Q: The target is a HEPN domain-containing protein from Euryarchaeota, possibly just one domain of it: MFADAISEAYYAMFHAAKSLLALKDIYPKTHTGVVVQFGLQFVNEGLIEELYAKSFAKAQTKREIADYDIYYEPSKEEAESIVEDAERFLVRIKKAIDEMPKSRI

The starting binder is a nanobody, numbered sequentially along its chain: QVQLVESGGGLVRTGGSLRLSCAASGSTFRPYKVKWYRQAPGLQREWIATILVRGPIYYASSVEGRFTGSRENEETVYLYLNNLEPEDTAVYYCEVIFSTDGDAYWGQGTQVTVSS

A model of the two together, with the target as the first chain:
């Protein structure tokens, strides 16, 4: 189902962003908190490009709509767009994690 | 604490229009996401629209083409209700998620009544 693909794409983005925030010792209480804090801590600080915050917010919102509207049937094109956004997001987050300072003992 | 106030409800005839608004009392109103819901007596709450302040606006299938969300200023978000039908009778609520903390806040609701 295309709605399942959107949900999976969102959750991949969510867990990646959560991992990135954890490197700054930030643990938001809610899913929406993760999206907002990602924007504040990385995008507003100029560390990550704004398009990734927009992609993340869009994916979250589309996933929420699937919960709210029993008649929501995403198109193949819509689902593919969200999945592609998620793939680019994951690559970008991995790069950001690799750029963060790390301790080695 | 932030309190949200919906307004613009009222009694209108079938085919009429109303403009609902959602505004915060007190400090700075900087929403990230605004959602509109409605609830008729004895029914479950129904999602109507989601407004991403820096993104697109989405509508429930039941109201698409008739309802229009707007973010005309930073302090108030509107929902335009057009071609109203008796089935649109409900209390309408806004839920706002702020860009500063990601917390959600609800208003008390505004009554919309559509007569035949």
């Amino acid at each position: 189902m295309f709605a399942d693909a959107i949900s999976e794409a969102y959750y991949a983005m969510f867990h990646a962003a959560k991992s990135l925030l954890a490197l700054k010792d930030i643990y938001p209480k809610t899913h929406t908190g993760v999206v907002v804090q990602f924007g504040l801590q990385f995008v507003n600080e100029g560390l990550i490009e704004e398009l990734y915050a927009k992609s993340f917010a869009k994916a979250q919102t589309k996933r929420e709509i699937a919960d709210y509207d029993i008649y929501y049937e995403p198109s193949k094109e819509e689902a593919e767009s969200i999945v592609e956004d998620a793939e680019r997001f994951l690559v970008r987050i991995k790069k950001a994690i690799d750029e963060m300072p790390k301790s080695r003992i | 604490q932030v309190q949200l106030v919906e307004s613009g409800g009222g009694l209108v005839r079938t085919g009429g229009s109303l403009r609902l608004s959602c505004a915060a009392s007190g400090s700075t109103f900087r929403p990230y996401k605004v959602k509109w819901y409605r609830q008729a007596p004895g029914l479950q709450r129904e999602w109507i629209a989601t407004i991403l302040v820096r993104g697109p606006i989405y509508y429930a299938s039941s109201v698409e083409g008739r309802f229009t969300g707007s973010r005309e200023n930073e302090e108030t978000v509107y929902l335009y209700l057009n071609n109203l039908e008796p089935e649109d009778t409900a209390v309408y609520y806004c839920e706002v998620i702020f860009s500063t903390d990601g917390d959600a806040y609800w208003g008390q609701g505004t009554q919309v009544t559509v007569s035949s």

Where do they meet?

A: The site is mostly helical. One target stretch includes Thr32, Val36, Gln37 and Leu40; another runs from Ala57 through Thr61, Glu64 and Ile65 to Tyr68, followed by Asp69 in a loop. The binder engages it with all three CDR loops and its framework. Every structure and binding outcome here is a prediction, with no experimental measurement behind it.

Q: The first round edits the binder's CDR2: Thr50 to Gln and Arg54 to Asn. Thr50 rests against target Thr61, and Arg54 forms a salt bridge with target Glu50. Keep or toss?

A: Toss; predicted binding is far worse than at the start. No reliable pose emerges. The longer glutamine may crowd the interface, and asparagine cannot form a salt bridge, but either edit could be responsible.

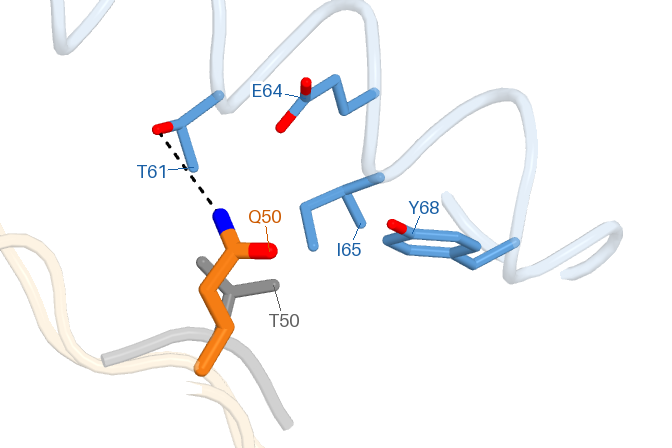
Thr50 to Gln near target Thr61, Glu64, Ile65 and Tyr68, with the old side chain gray, the new one orange and target residues blue. Dashes in these pictures mark polar contacts in a single prediction; the discussion ignores those that don't recur across predictions.

Q: What happens with Ser99 to Glu and Ala104 to Pro in CDR3? Ser99 grazes target Val36 and Leu40, while Ala104 makes no lasting contact.

A: Predicted binding improves, and both edits carry forward. Glu99 packs against target Leu40, and binder Thr100 gains a backbone hydrogen bond to target Gln37, although contacts from binder Tyr32 to target Ala57 and binder Lys33 to target Thr61 disappear. Glutamate's longer stem may supply the reach, while Pro104, still out of contact, may stiffen the loop. Their contributions cannot be separated.

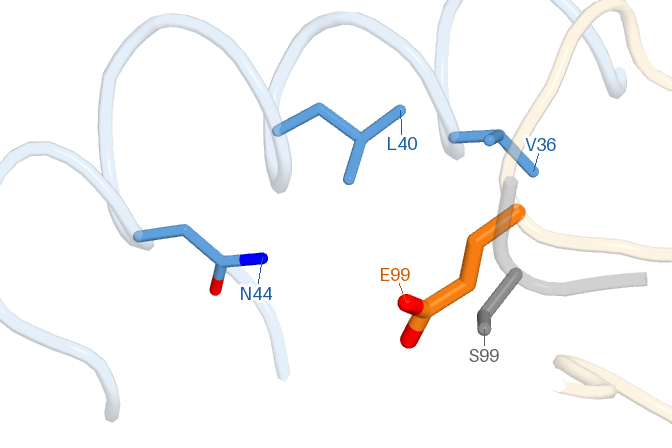
Ser99 to Glu near target Val36, Leu40 and Asn44.

Q: Binder Tyr32, in CDR1, lies against target Val36. Does Tyr32 to Val gain binding over the best design so far?

A: No, it is predicted to lose a great deal. Valine hardly reaches Val36, and the hydrogen bond to target Gln37 goes. A short side chain probably leaves this hydrophobic patch poorly covered.

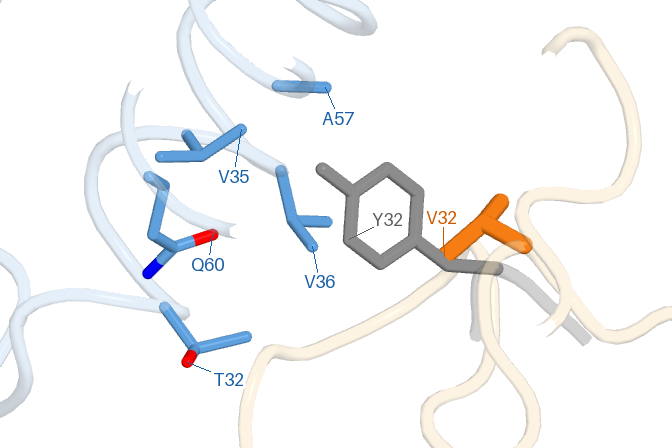
Tyr32 to Val near target Thr32, Val35, Val36 and Ala57.

Q: Gly102, in CDR3, skims target Thr30, Thr32 and Gly33. True or false: Gly102 to Thr changes binding very little.

A: False; modelled binding deteriorates sharply. Thr102 finds no stable contact. Binder Tyr32 gains packing on target Thr32, but hydrogen bonds to target Tyr68 and Gln37 are lost. The loop may need glycine's small size or backbone freedom.

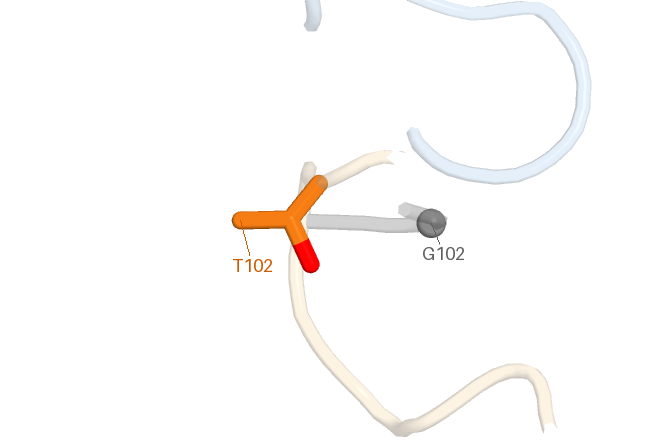
Gly102 to Thr, with the old binder overlaid on the new pose and no target residue close enough to draw.

Q: Tyr32 to Asp with Leu52 to Phe: keep or toss? Tyr32 covers target Val36, and Leu52, in CDR2, now only brushes target Ala57 and Thr61.

A: Toss; computed binding is much worse. The pose shifts. Asp32 still meets Val36 and Phe52 packs on target Val35 and Ala57, but binder Lys35, Tyr37 and Trp47 all lose their hold on target Tyr68. A charge against valine is a plausible cost, though this pair cannot establish it.

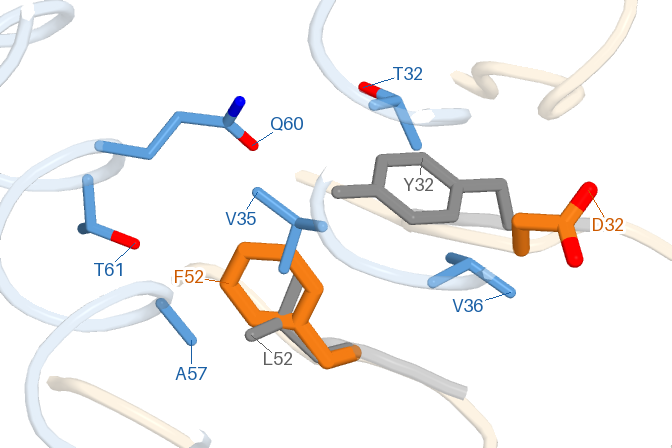
Tyr32 to Asp and Leu52 to Phe near target Val35, Val36, Ala57 and Thr61, with the old binder overlaid on the new pose.

Q: What happens with Leu52 to Ile and Arg54 to Asp? Leu52 brushes target Ala57 and Thr61, and Arg54 now just grazes target Lys54.

A: Predicted binding falls steeply, with no dependable pose. Isoleucine's early branch may fit poorly, or the charge reversal may be unwelcome near target Glu50.

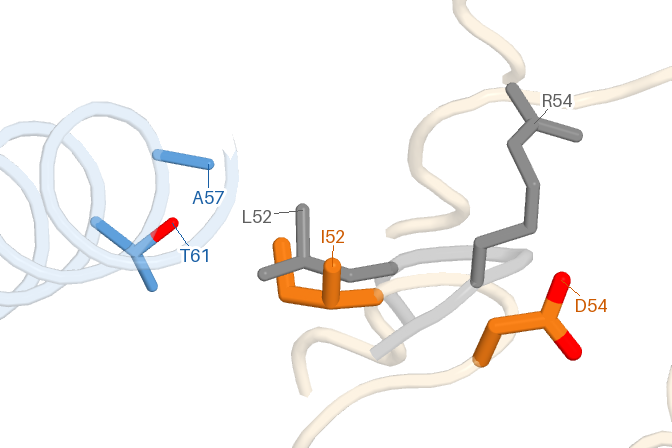
Leu52 to Ile and Arg54 to Asp, with target Ala57 and Thr61.

Q: Are Arg30 to Gly and Tyr58 to Phe together a gain? Arg30, in CDR1, lightly touches target Asn44; Tyr58, in CDR2, lies across target Thr61, Lys62 and Ile65.

A: No, the pair loses binding in the prediction. Gly30 makes no lasting contact, yet Phe58 keeps all three partners and binder Tyr32 regains target Ala57. The contacts do not explain the decline well.

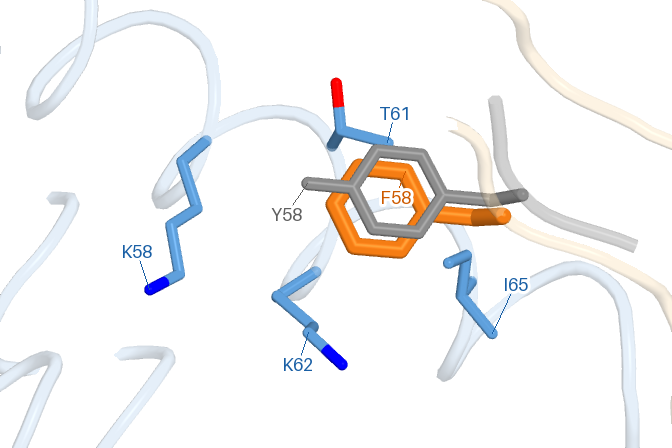
Tyr58 to Phe near target Lys58, Thr61, Lys62 and Ile65.

Q: Binder Glu99 packs against target Leu40. True or false: Glu99 to Arg makes little difference.

A: False; binding is expected to be far worse. The binder has no convincing pose. Length alone is apparently insufficient, and arginine's positive charge or bulkier tip may not suit this spot.

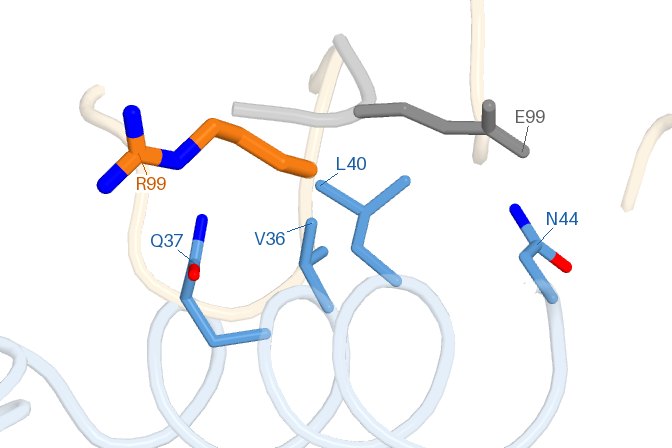
Glu99 to Arg overlaid on the earlier pose, near target Val36, Gln37, Leu40 and Asn44.

Q: Ile97, in CDR3, presses against target Thr32. Ile97 to Ala: keep or toss?

A: Toss; predicted binding worsens greatly. Alanine scarcely touches that threonine, although binder Tyr32 now packs on it. Trimming isoleucine to a methyl group probably leaves a gap that the tyrosine cannot make up for.

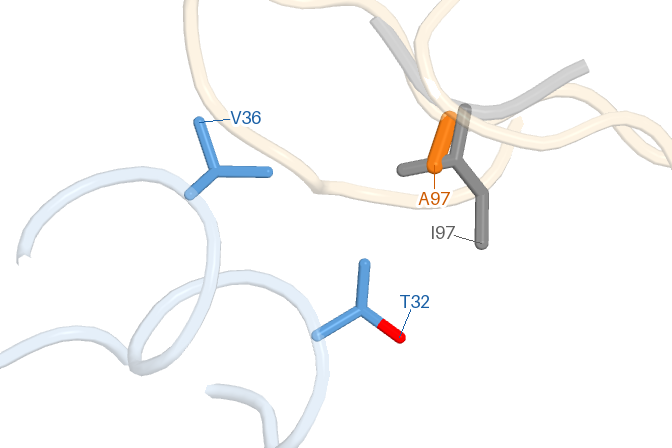
Ile97 to Ala near target Thr32 and Val36.

Q: What happens with Asp101 to Tyr and Gly102 to Leu? Both CDR3 residues skim target Thr30 and Gly33, and Gly102 also skims target Thr32.

A: Modelled binding deteriorates badly, and no pose can be trusted. Two bulky side chains may not fit where the loop passes the target, consistent with the earlier threonine at 102.

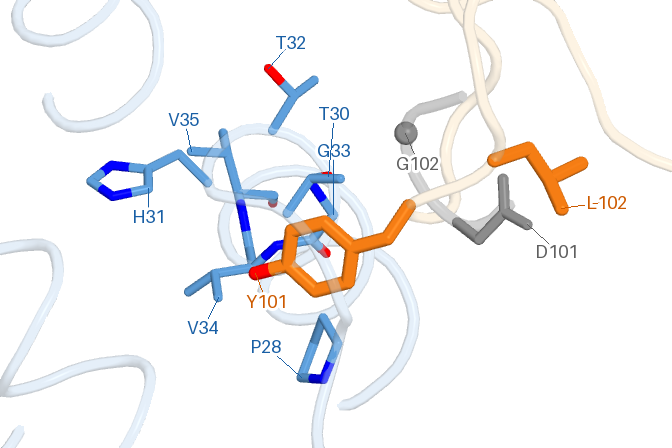
Asp101 to Tyr and Gly102 to Leu overlaid on the earlier pose, near target Thr30, His31, Thr32 and Gly33.

Q: Do Arg30 to Lys and Tyr58 to Asn gain binding? Arg30 grazes target Asn44, while Tyr58 spans target Thr61, Lys62 and Ile65.

A: No, the predicted loss is large. Lys30 has no steady partner, Asn58 retains only Ile65, and the hydrogen bond to target Gln37 disappears. Losing the broad ring is the likelier cause, though it is not isolated.

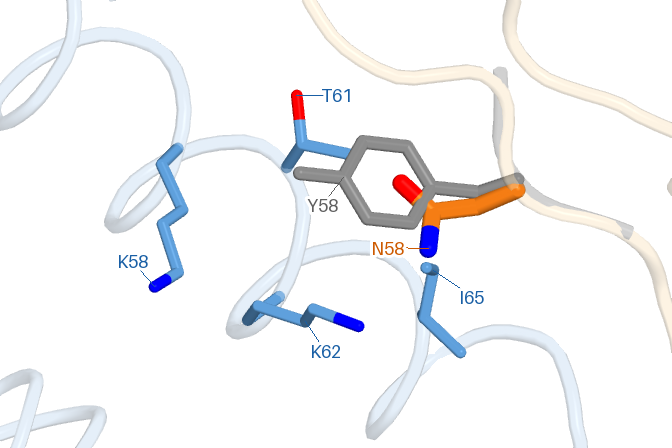
Tyr58 to Asn near target Lys58, Thr61, Lys62 and Ile65.

Q: True or false: Asp101 to Thr with Gly102 to His changes little. The originals make only glancing contact around target Thr30 and Gly33.

A: False; computed binding is much worse, without a reliable pose. All three variants replacing Gly102 fare badly, suggesting little tolerance for a side chain there. Asp101's own role remains unclear.

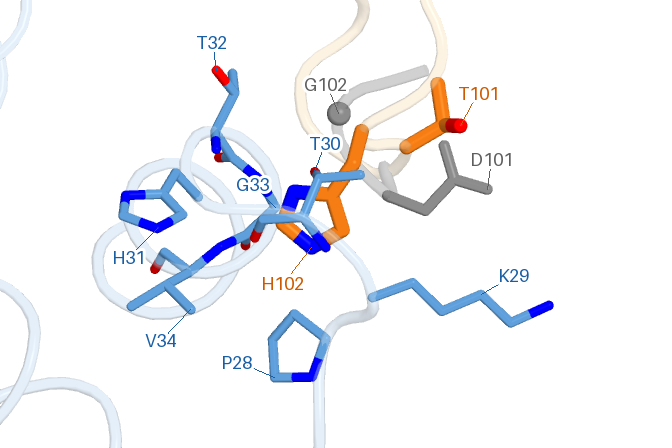
Asp101 to Thr and Gly102 to His overlaid on the earlier pose, near target Thr30, His31, Thr32 and Gly33.

Q: Arg30 to Thr with Arg54 to Asn: keep or toss? These binder arginines lightly touch target Asn44 and Lys54, respectively.

A: Toss; predicted binding drops heavily. Again no pose is dependable. Such faint contacts do not explain it, though removing two positive charges might matter. Every variant replacing Arg54 loses its pose, but each carries another edit.

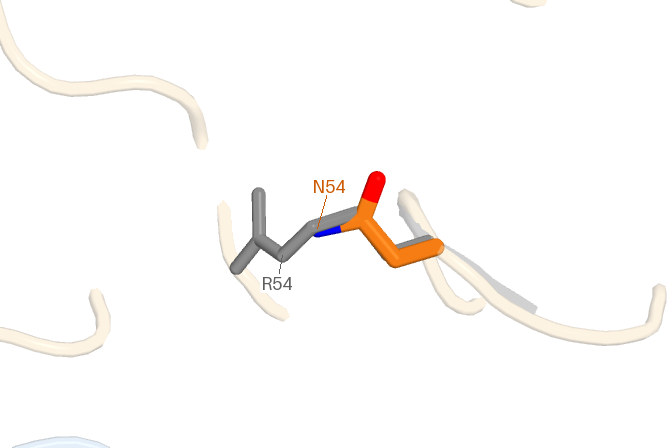
Arg54 to Asn overlaid on the earlier pose, with no target residue close enough to draw.

Q: What happens with Pro31 to Ile and Thr100 to Asp? Pro31, in CDR1, has no lasting contact, and Thr100, in CDR3, makes the backbone hydrogen bond to target Gln37.

A: Binding is predicted to improve, so both edits join the best design so far. Asp100 keeps that bond, Ile31 stays out of contact, and binder Lys33 loses a hydrogen bond to target Gln60. The contacts leave the gain unexplained; loop shape or added negative charge might contribute.

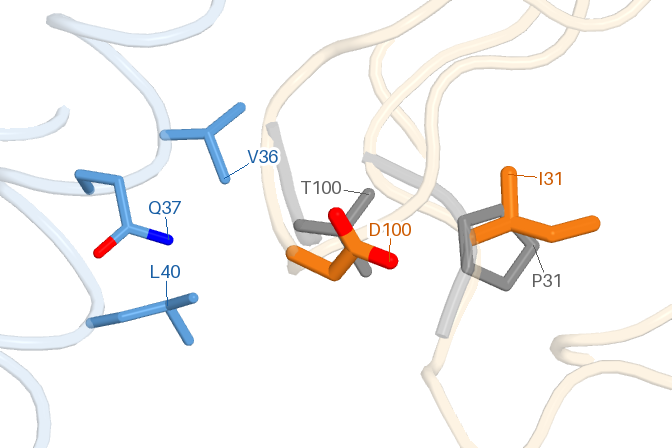
Pro31 to Ile and Thr100 to Asp, with target Val36, Gln37 and Leu40.

Q: Binder Lys33, in CDR1, forms a salt bridge with target Glu64. Is Lys33 to Ala a gain?

A: No, it loses binding in the model. Alanine makes no steady contact, and binder Lys35 loses its hydrogen bond to target Tyr68. Lysine probably helps by keeping positive charge near the glutamate and supporting neighbouring contacts.

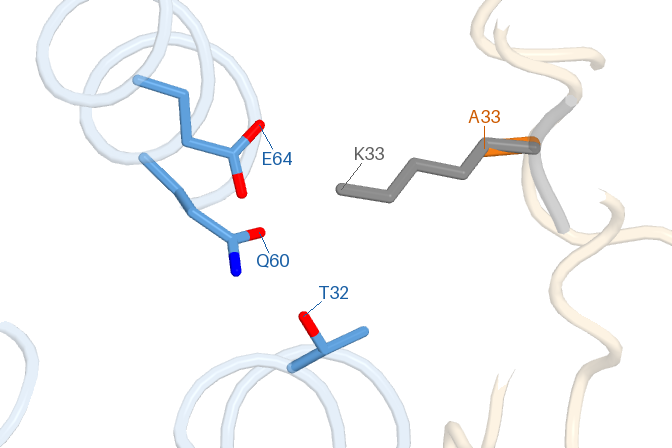
Lys33 to Ala near target Thr32, Gln60 and Glu64.

Q: Binder Leu52 still brushes target Ala57 and Thr61. True or false: Leu52 to Val changes binding very little.

A: False; predicted binding deteriorates greatly. Valine keeps only a faint touch on Thr61. It is probably too short to cover this part of the helix.

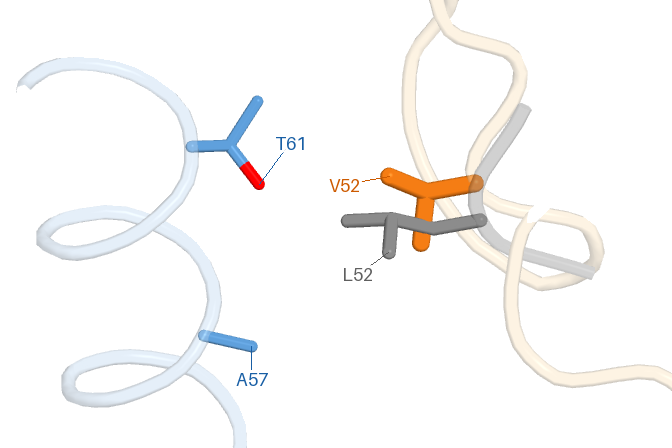
Leu52 to Val near target Ala57 and Thr61.

Q: Leu52 to Phe alone, at that same light contact with target Ala57 and Thr61: keep or toss?

A: Keep; predicted binding improves, making this the best design so far. Phe52 packs against both residues, although binder Lys33 loses its salt bridge to target Glu64. The ring probably fills space above the small alanine. This points toward Asp32 as the trouble in the earlier pairing, though the background differs.

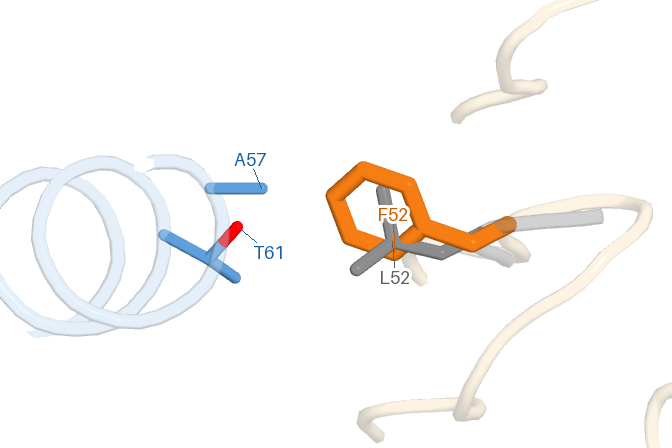
Leu52 to Phe near target Ala57 and Thr61.

Q: What happens with Tyr32 to Phe and Tyr58 to Trp? These binder tyrosines cover target Val36 and target Thr61, Lys62 and Ile65, respectively.

A: Computed binding falls a long way. Yet both rings keep their partners, Phe32 adds target Val35, and binder Lys33 regains its salt bridge. The contacts do not account for this; the missing hydroxyls or tryptophan's bulk might.

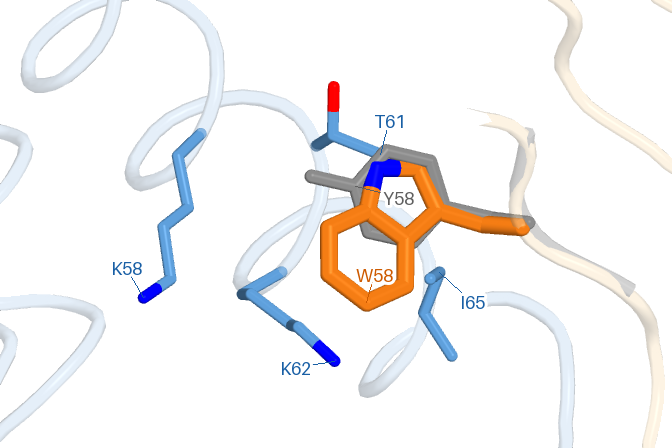
Tyr58 to Trp near target Lys58, Thr61, Lys62 and Ile65.

Q: Is Tyr32 to Leu, at the contact with target Val36, a gain?

A: No, it is predicted to lose binding heavily. Leucine only grazes target Thr32 and Val36. Binder Lys35 and Tyr37 lose their hydrogen bonds to target Tyr68, and binder Ile97 loses its packing on target Thr32. Tyrosine's size and shape seem to help seat the wider interface.

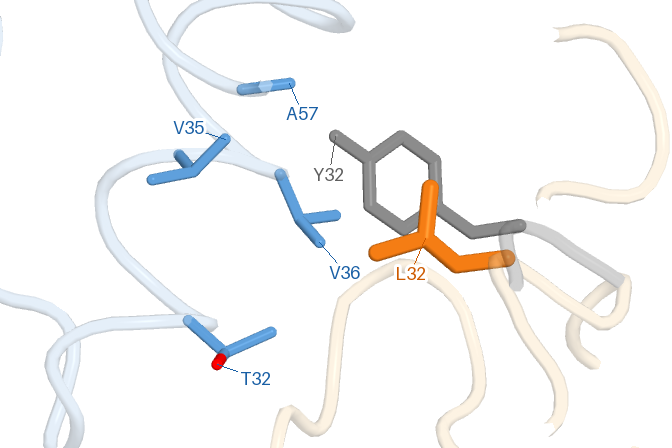
Tyr32 to Leu near target Thr32, Val35, Val36 and Ala57.

Q: Which design is best overall?

A: The one carrying Pro31 to Ile, Leu52 to Phe, Ser99 to Glu, Thr100 to Asp and Ala104 to Pro. It is predicted to bind far better than the start, with a confidently modelled interface.

Its sequence is: QVQLVESGGGLVRTGGSLRLSCAASGSTFRIYKVKWYRQAPGLQREWIATIFVRGPIYYASSVEGRFTGSRENEETVYLYLNNLEPEDTAVYYCEVIFEDDGDPYWGQGTQVTVSS

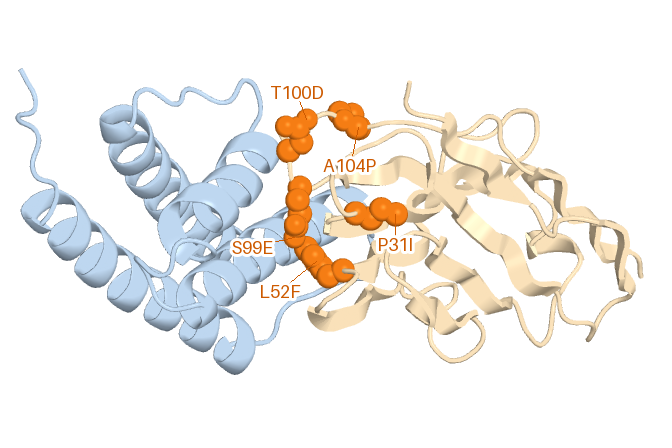
The whole final complex, with the target pale blue, the binder pale orange and side chains that differ from the start as orange spheres.

Q: What does this target want from a binder?

A: The predictions favor broad side chains against its helices: Tyr32 on target Val36, Phe52 on target Ala57 and Thr61, Tyr58 across target Thr61, Lys62 and Ile65, and Ile97 on target Thr32. In CDR3 they favor Glu99 against target Leu40 and a backbone hydrogen bond from Asp100 to target Gln37, though both residues arrive in paired edits.

Other anchors persist without being edited. Binder Lys35 pairs with target Glu64 and, like binder Tyr37, hydrogen-bonds to target Tyr68. Binder Trp47 packs on target Ile65 and Tyr68, and binder Ser61 hydrogen-bonds to target Asp69.

The predictions disfavor shrinking binder positions 32, 33, 52 or 97, placing arginine at 99, or replacing Gly102. Replacing Arg30, Arg54 or Tyr58, even with another aromatic at 58, also looks risky, though that evidence comes only from paired edits.